# Shaping a nanobody against an HrcA domain protein

An isoleucine on one of the target's helices offers a hydrophobic foothold among many charged side chains. The target is a bacterial protein containing the C-terminal domain of the heat-inducible transcription repressor HrcA, and the binder is a nanobody.

Target sequence: MLSDRKKFLLETIIKEYVKTATPVSSGMLVEKYKLAVSPATVRNEMMELEEEGYIHQPHTSAGRLPTGLAYESFWQDLLTIKKRKELKEAEIKILENLFKREEAAYKQTAKTIAELANGAVFWAFHKNDLYYTGLANLFVQPEFKQVNAVCDMSGIIDRLEEIIDDIFEGLKEGEQAMIGPKNPFGNFLSTVLVKYKDKGRSGLFGIIGPMRMDYGRNLALVEFIKNKFA

Starting nanobody: QVQLVESGGGLVQAGGSLRLSCAASGFTVSDDADAWFRRAPGKEREFVAYIGGIRGETEYTDSVKGRFTISRDHAKNTVSLQMNSLRPEDTAVYYCAKLPSTTDDLSDYWGQGTRVTVSA

Computed backbone of the complex, before any changes:
Amino acid sequence: MLSDRKKFLLETIIKEYVKTATPVSSGMLVEKYKLAVSPATVRNEMMELEEEGYIHQPHTSAGRLPTGLAYESFWQDLLTIKKRKELKEAEIKILENLFKREEAAYKQTAKTIAELANGAVFWAFHKNDLYYTGLANLFVQPEFKQVNAVCDMSGIIDRLEEIIDDIFEGLKEGEQAMIGPKNPFGNFLSTVLVKYKDKGRSGLFGIIGPMRMDYGRNLALVEFIKNKFA
Amino acid sequence: QVQLVESGGGLVQAGGSLRLSCAASGFTVSDDADAWFRRAPGKEREFVAYIGGIRGETEYTDSVKGRFTISRDHAKNTVSLQMNSLRPEDTAVYYCAKLPSTTDDLSDYWGQGTRVTVSA
């Protein structure tokens, strides 16, 4: 378990990387976040986090970025009430206005959530009744700009329905995340999802994004959907 | 810090048109969504129109569909609401809002509002 100091630093690194998709340096953290310690102190703490597997240098002379272990730890903290984010007033009002319990409104809600999350969204109303949108939001992310990602992108498009059908029955009810290597849509992606009950039938709603997605916001978005059926 | 200033409100007869404008100043991220809300006397603020930051998809509350159009001008850093076929029930203070593309510590930003009054 991380000390309170290292946990704070890790959360700050996650926050910055989620925002910028740019590996993080100790000097930038001290200056931007007005930390009360020297860059050398932050550098040593970052080395400890790296030794423990929470951050990684992607190539020589790069700063550090969070690993899957870091995002898993952050996700578990979010599931405790201590770290939960709420949707902002404007987000709630937009989604509440758009949401209606009729099929066309579900599609509009999904499209708006994909825009808010800057990712792809899928909604399986029951097995074999799937809507998805927002793949374009996913494919413009920095993670897809490398040549190797083109093959991964094609696999996602070709197999989306198959993958969702394969996982649907085995998922537990409630909010879940499948992060990086555990993500069936791609090992550099994450999925935040919720499985819920509606009139005795299971539904599944999920947000697919890069591993550096905003897990707190995406948890709040899937909870919004779950709460419409609870 | 982003500041939002609405303009274009006023008094208009039913069936008339108005064009509201929202000027943003300060730092603006091109990914941010924009929205218009309104607050009628004695009511809570309600959603009117939305335009997405990335793809510019639009959504409207049912009561204004076909009559109102939201648009964005990136060069002028403005968001507009063209309101046609106005009805007395459209009478409200209209607010623009920016919705940040990230959920970092950035809050939704609201303007001060511009009053629209539609007479019978």
């Amino acid at each position: 378990m991380l000390s309170d100091r290292k946990k704070f630093l890790l959360e700050t690194i996650i926050k910055e990387y989620v925002k910028t998709a740019t590996p993080v340096s100790s000097g930038m953290l001290v200056e931007k976040y007005k930390l009360a310690v020297s860059p050398a102190t932050v550098r040593n703490e970052m080395m400890e986090l790296e030794e423990e597997g929470y951050i990684h240098q992607p190539h020589t002379s790069a700063g550090r970025l969070p690993t899957g272990l870091a995002y898993e730890s952050f996700w578990q903290d979010l599931l405790t009430i201590k770290k939960r984010k709420e949707l902002k007033e404007a987000e709630i009002k937009i989604l509440e206005n758009l949401f209606k319990r009729e099929e066309a409104a579900y599609k509009q809600t999904a499209k708006t959530i994909a825009e808010l999350a800057n990712g792809a969204v899928f909604w399986a109303f029951h097995k074999n009744d799937l809507y998805y949108t927002g793949l374009a939001n996913l494919f413009v992310q920095p993670e897809f700009k490398q040549v190797n990602a083109v093959c991964d992108m094609s696999g996602i498009i070709d197999r989306l329905e198959e993958i969702i059908d394969d996982i649907f029955e085995g998922l537990k009810e409630g909010e879940q995340a499948m992060i990086g290597p555990k993500n069936p849509f791609g090992n550099f992606l994450s999925t935040v999802l919720v499985k819920y009950k509606d009139k005795g039938r299971s539904g599944l709603f999920g947000i697919i994004g890069p591993m550096r997605m905003d897990y707190g916001r995406n948890l709040a978005l899937v909870e919004f959907i779950k709460n419409k059926f609870a | 810090q982003v500041q939002l200033v609405e303009s274009g409100g006023g008094l208009v007869q039913a069936g008339g048109s108005l064009r509201l404008s929202c000027a943003a100043s300060g730092f603006t991220v091109s990914d941010d969504a924009d929205a218009w809300f309104r607050r009628a006397p004695g009511k809570e603020r309600e959603f009117v129109a939305y335009i997405g930051g990335i793809r510019g998809e639009t959504e409207y509350t049912d009561s204004v569909k076909g009559r109102f159009t939201i648009s964005r001008d990136h060069a002028k850093n403005t968001v507009s609401l063209q309101m046609n076929s106005l009805r007395p029930e459209d009478t409200a203070v209209y607010y623009c809002a920016k919705l940040p593309s990230t959920t970092d510590d950035l809050s939704d930003y609201w303007g001060q509002g511009t009053r629209v009054t539609v007479s019978a």

Residues are numbered sequentially along each chain, not by an antibody scheme. Every structure and every effect on binding here comes from a model's predictions, not from measurement.

That isoleucine is the target's I94, and the nanobody's F37, F47, Y50 and L99 gather around it at the start. Each variant is compared with the template, the best design up to that point.

## CDR1 and CDR3

What happens when the nanobody takes A33N in CDR1 and L106G in CDR3? Neither original residue has a steady contact with the target. By the model, this variant is more likely to bind, and it becomes the template. N33 hydrogen-bonds to the backbone of the target's E115, while G106 only grazes the target's K88. An amide reaching a backbone that alanine cannot bond with is a plausible gain, but this variant does not separate the two mutations.

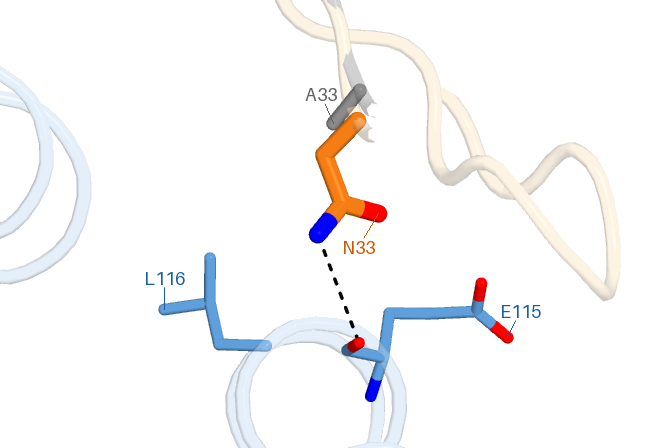
A33N beside the target's E115 and L116, with the old side chain gray, the new one orange and target residues blue. Only one of the repeated predictions is pictured each time, with dashes for its possible hydrogen bonds; a bond that most other predictions lack is treated as absent in the text.

How does the neighboring mutation D32Y fare? The nanobody's D32 has no regular partner on the target. Binding becomes far less likely in the model, so the template stays. No reliable pose emerges, which leaves no contacts to explain the result. Perhaps the bulky ring disturbs the shape of CDR1.

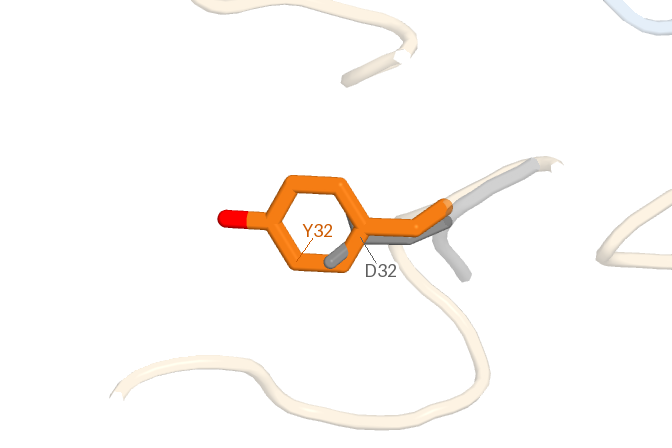
D32Y, with no target residue near enough to draw.

What do P100L and D108N do together in CDR3? P100 makes a backbone hydrogen bond to the target's R217, and D108 rests against the target's K88, near the like-charged E89. The model finds this variant far less likely to bind, and neither mutation is kept. L100 merely brushes the target's E91 and R217, while N108 still lies against K88. The nanobody's L99 and S107 also lose contacts with E91 and K88, respectively. Removing a rigid proline may loosen the loop, though losing the acid beside a lysine could matter too.

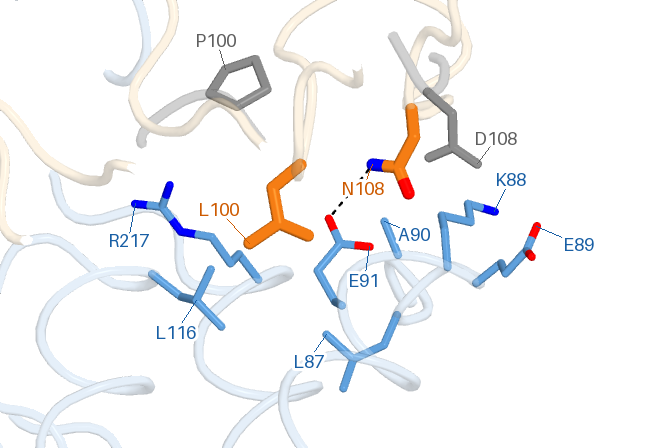
P100L and D108N among target residues including K88, E89, E91 and R217.

Does D34V in CDR1 change anything? D34 makes no lasting contact with the target. With valine, the nanobody is predicted to be far more likely to bind, and the mutation is carried forward. V34 has no steady contact either, but the interface shifts around it. In CDR3, P100 now packs against the target's K88 and E91, and D108 against A90, while Y50 and I54 in CDR2 give up contacts. The benefit seems indirect: a nonpolar residue may suit the nanobody's own fold better than a charge and help seat CDR3.

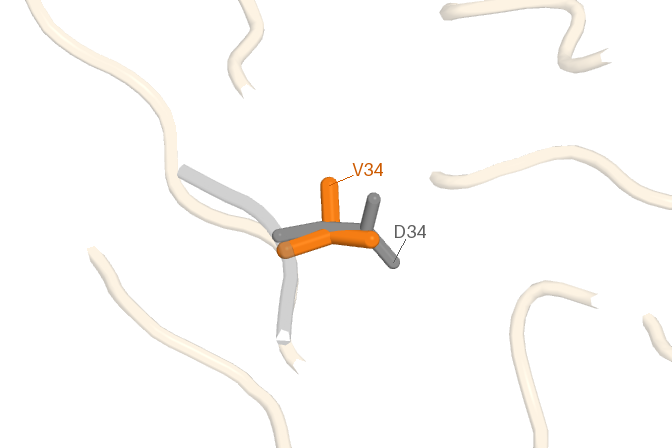
D34V, with no target residue within drawing distance.

## Around the target's E115

What comes of adding a methyl group to CDR2 with G53A? G53 forms a backbone hydrogen bond to the target's E115. The modelled chance of binding is about the same, and glycine stays. A53 only skims E115, but the nanobody's Y50 gains packing against the target's I94 and T112 and a hydrogen bond to T112. These changes may offset each other.

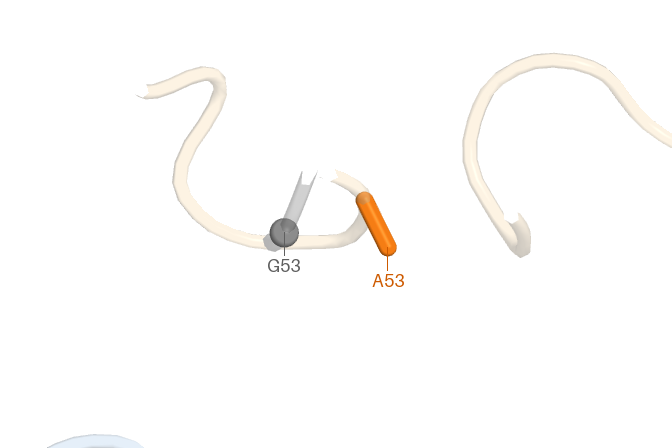
G53A, with the earlier nanobody laid onto the new pose and no target residue close enough to show.

What if N33G removes the side chain at nanobody position 33? N33 hydrogen-bonds to the backbone of the target's E115. This variant is less likely to bind, by the model, so asparagine remains. G33 holds no steady contact with the target. Because the mutation comes alone, it supports a contribution from N33, probably through that bond, although glycine's flexibility may also cost something.

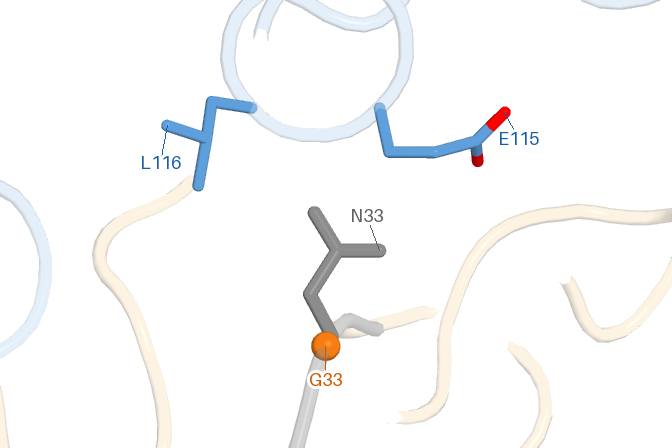
N33G next to the target's E115 and L116.

How does CDR2 respond to the charge reversal E57R? The nanobody's E57 lies against the target's E115. The model rates binding as more likely, and R57 joins the template. The arginine forms a salt bridge with E115, hydrogen-bonds to the target's T112 and packs along K111 and E115. Elsewhere, the nanobody's Y50 bonds to E115 and its E59 and Y60 engage the target's R101, while some other polar contacts lapse. Turning a pairing of two acids into one of opposite charges is the likely reason for the gain.

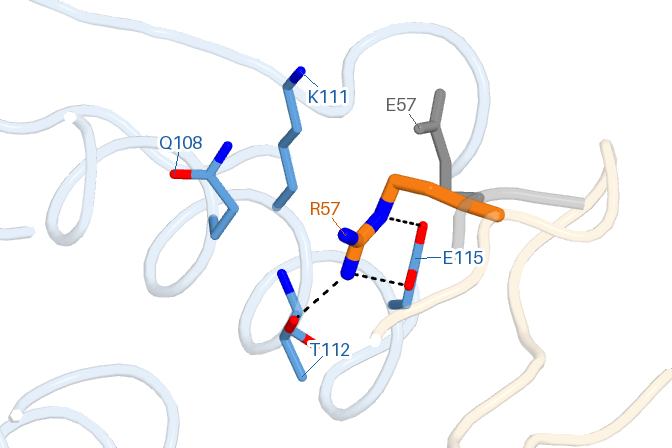
E57R with the target's Q108, K111, T112 and E115.

## Along the helix that carries I94

What follows from enlarging two nanobody residues with A35I and D108W? A35 lightly touches the target's I94. D108 now packs against the target's K88 and A90 and hydrogen-bonds to the backbone of E89 and A90. The pair leaves the nanobody far less likely to bind in the model and is dropped. The predicted complex is too uncertain to read contacts from. Tryptophan cannot mimic a carboxylate's backbone bonds, and isoleucine may crowd its surroundings, so either or both could be responsible.

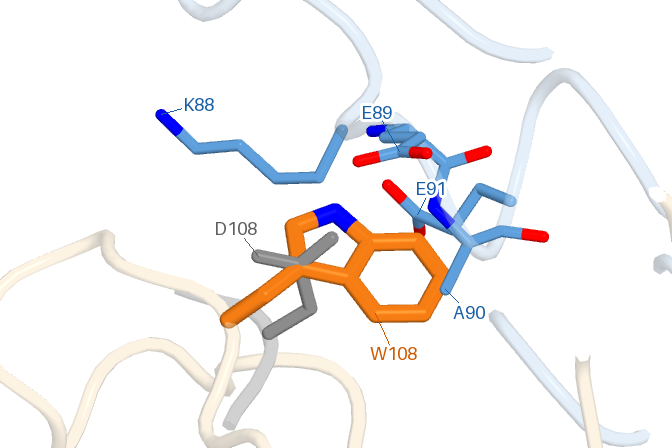
D108W, laid onto the earlier design's pose, with the target's K88, E89, A90 and E91.

What does an aromatic ring do in CDR2, as E59W? E59 packs against the target's L98 and Q108 and forms a salt bridge with R101. By the model, the variant is about as likely to bind as the template, which is retained. W59 spreads over the target's I94, N97, L98 and Q108 and hydrogen-bonds to T112. The broader packing may simply pay for the lost salt bridge.

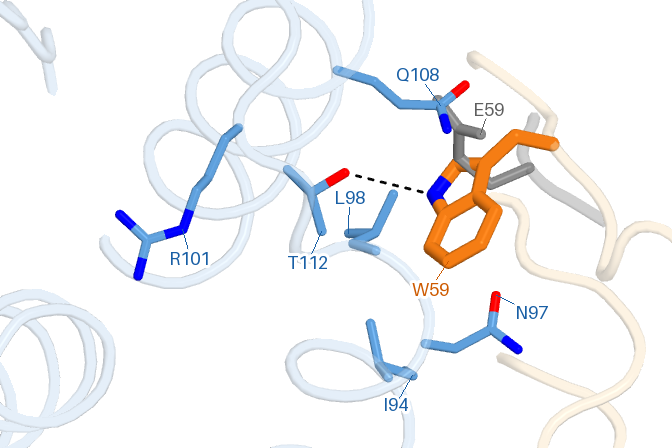
E59W amid the target's I94, N97, L98, R101, Q108 and T112.

And what about tryptophan in CDR1, as A35W alone? The nanobody's A35 only just reaches the target's I94. Predicted binding becomes far less likely, and alanine stays. The model gives no dependable pose. Together with the isoleucine variant, this suggests that position 35 has little spare room, since a light contact need not mean an empty pocket.

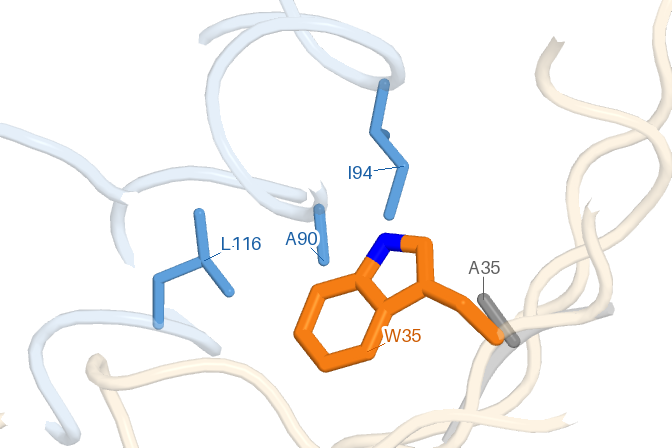
A35W, laid onto the earlier design's pose, near the target's A90, I94 and L116.

How does L99Y in CDR3 compare with the template? L99 nestles among the target's A90, E91, I94 and L116. The model judges the variant far less likely to bind, so leucine is kept. Y99 touches the same residues, and its contacts alone do not explain the drop. Farther away, the nanobody's E59 and Y60 lose their bonds to the target's R101 while other salt bridges appear. The larger, more polar side chain may fit this mostly nonpolar patch poorly and shift the whole nanobody.

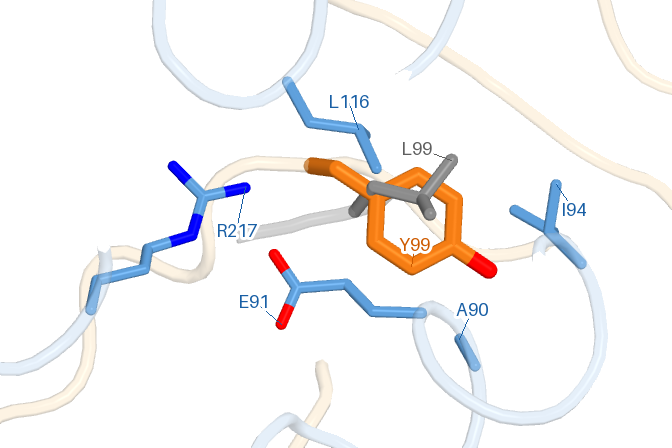
L99Y with the target's A90, E91, I94, L116 and R217.

What about a smaller residue there, L99T, combined with S101Q? L99 occupies the patch just described, and the nanobody's S101 grazes the target's R217. The predicted likelihood of binding hardly moves, and the template stands. T99 keeps the contacts with E91 and L116 but not those with A90 and I94, and Q101 still only brushes R217. The nanobody's A35 now packs against I94, which may compensate. The bonds from E59 and Y60 to R101 vanish here too, so their loss is unlikely to account for the tyrosine result by itself.

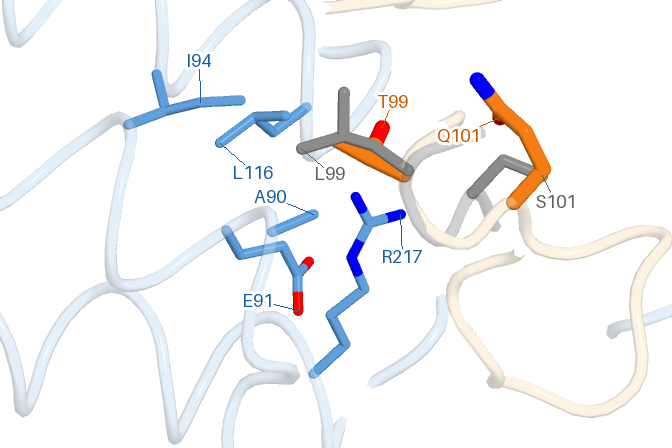
L99T and S101Q beside the target's A90, E91, I94, L116 and R217.

## CDR3 at the rim of the site

Does trimming a methyl group with T102S matter? The nanobody's T102 makes only glancing contact with the target's V18 and K19. Binding is about equally likely by the model, and the mutation is not adopted. S102 skims the same residues and the target's D214, so the methyl group appears to do little.

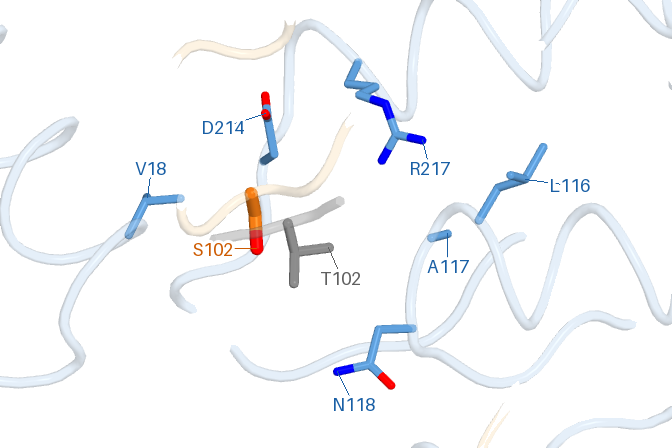
T102S with target residues including V18, D214 and R217.

What happens when T102S is joined by D108E? T102 grazes the target's V18 and K19, while D108 packs against K88 and A90 and bonds to the backbone of E89 and A90. The model sees essentially no change in the chance of binding, and the template is unchanged. S102 behaves as before. E108 preserves both backbone bonds and packs against K88 and E89, although its charge sits near that of E89. As T102S alone is neutral, either acid seems able to serve at position 108.

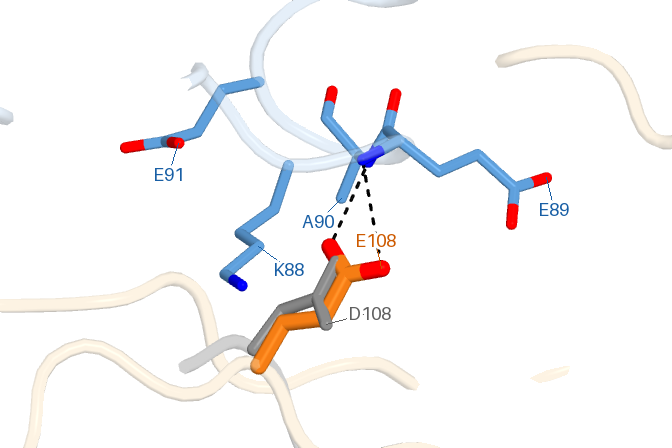
D108E with the target's K88, E89, A90 and E91.

## The whole interface

The best design carries A33N, D34V, E57R and L106G. By the model, it is far more likely to bind than the start, and its interface is confidently predicted.

Its sequence: QVQLVESGGGLVQAGGSLRLSCAASGFTVSDDNVAWFRRAPGKEREFVAYIGGIRGRTEYTDSVKGRFTISRDHAKNTVSLQMNSLRPEDTAVYYCAKLPSTTDDGSDYWGQGTRVTVSA

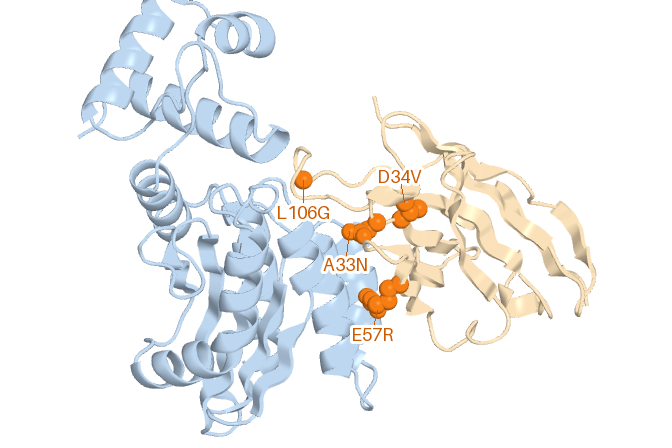
The whole final complex, with the target pale blue, the nanobody pale orange and the side chains that differ from the start as orange spheres.

The predictions favor a nonpolar cover for the target's A90 and I94, supplied by the nanobody's F37, F47, Y50, L99 and W110, of which only L99 is varied here. Around the target's E115, they favor a positive charge at nanobody position 57 and an asparagine at 33 that reaches the backbone. Valine is strongly preferred to aspartate at 34, even without a direct contact. In CDR3, proline at 100 and an acid at 108 are the safer choices, though the evidence comes from paired mutations, and G106 is never tested alone.

Nanobody positions 53, 59, 101 and 102 accept the mutations tried without predicted gain. The changes to avoid are large aromatic side chains at 32, 35 and 99, glycine at 33, and an acid at 57 facing the target's E115.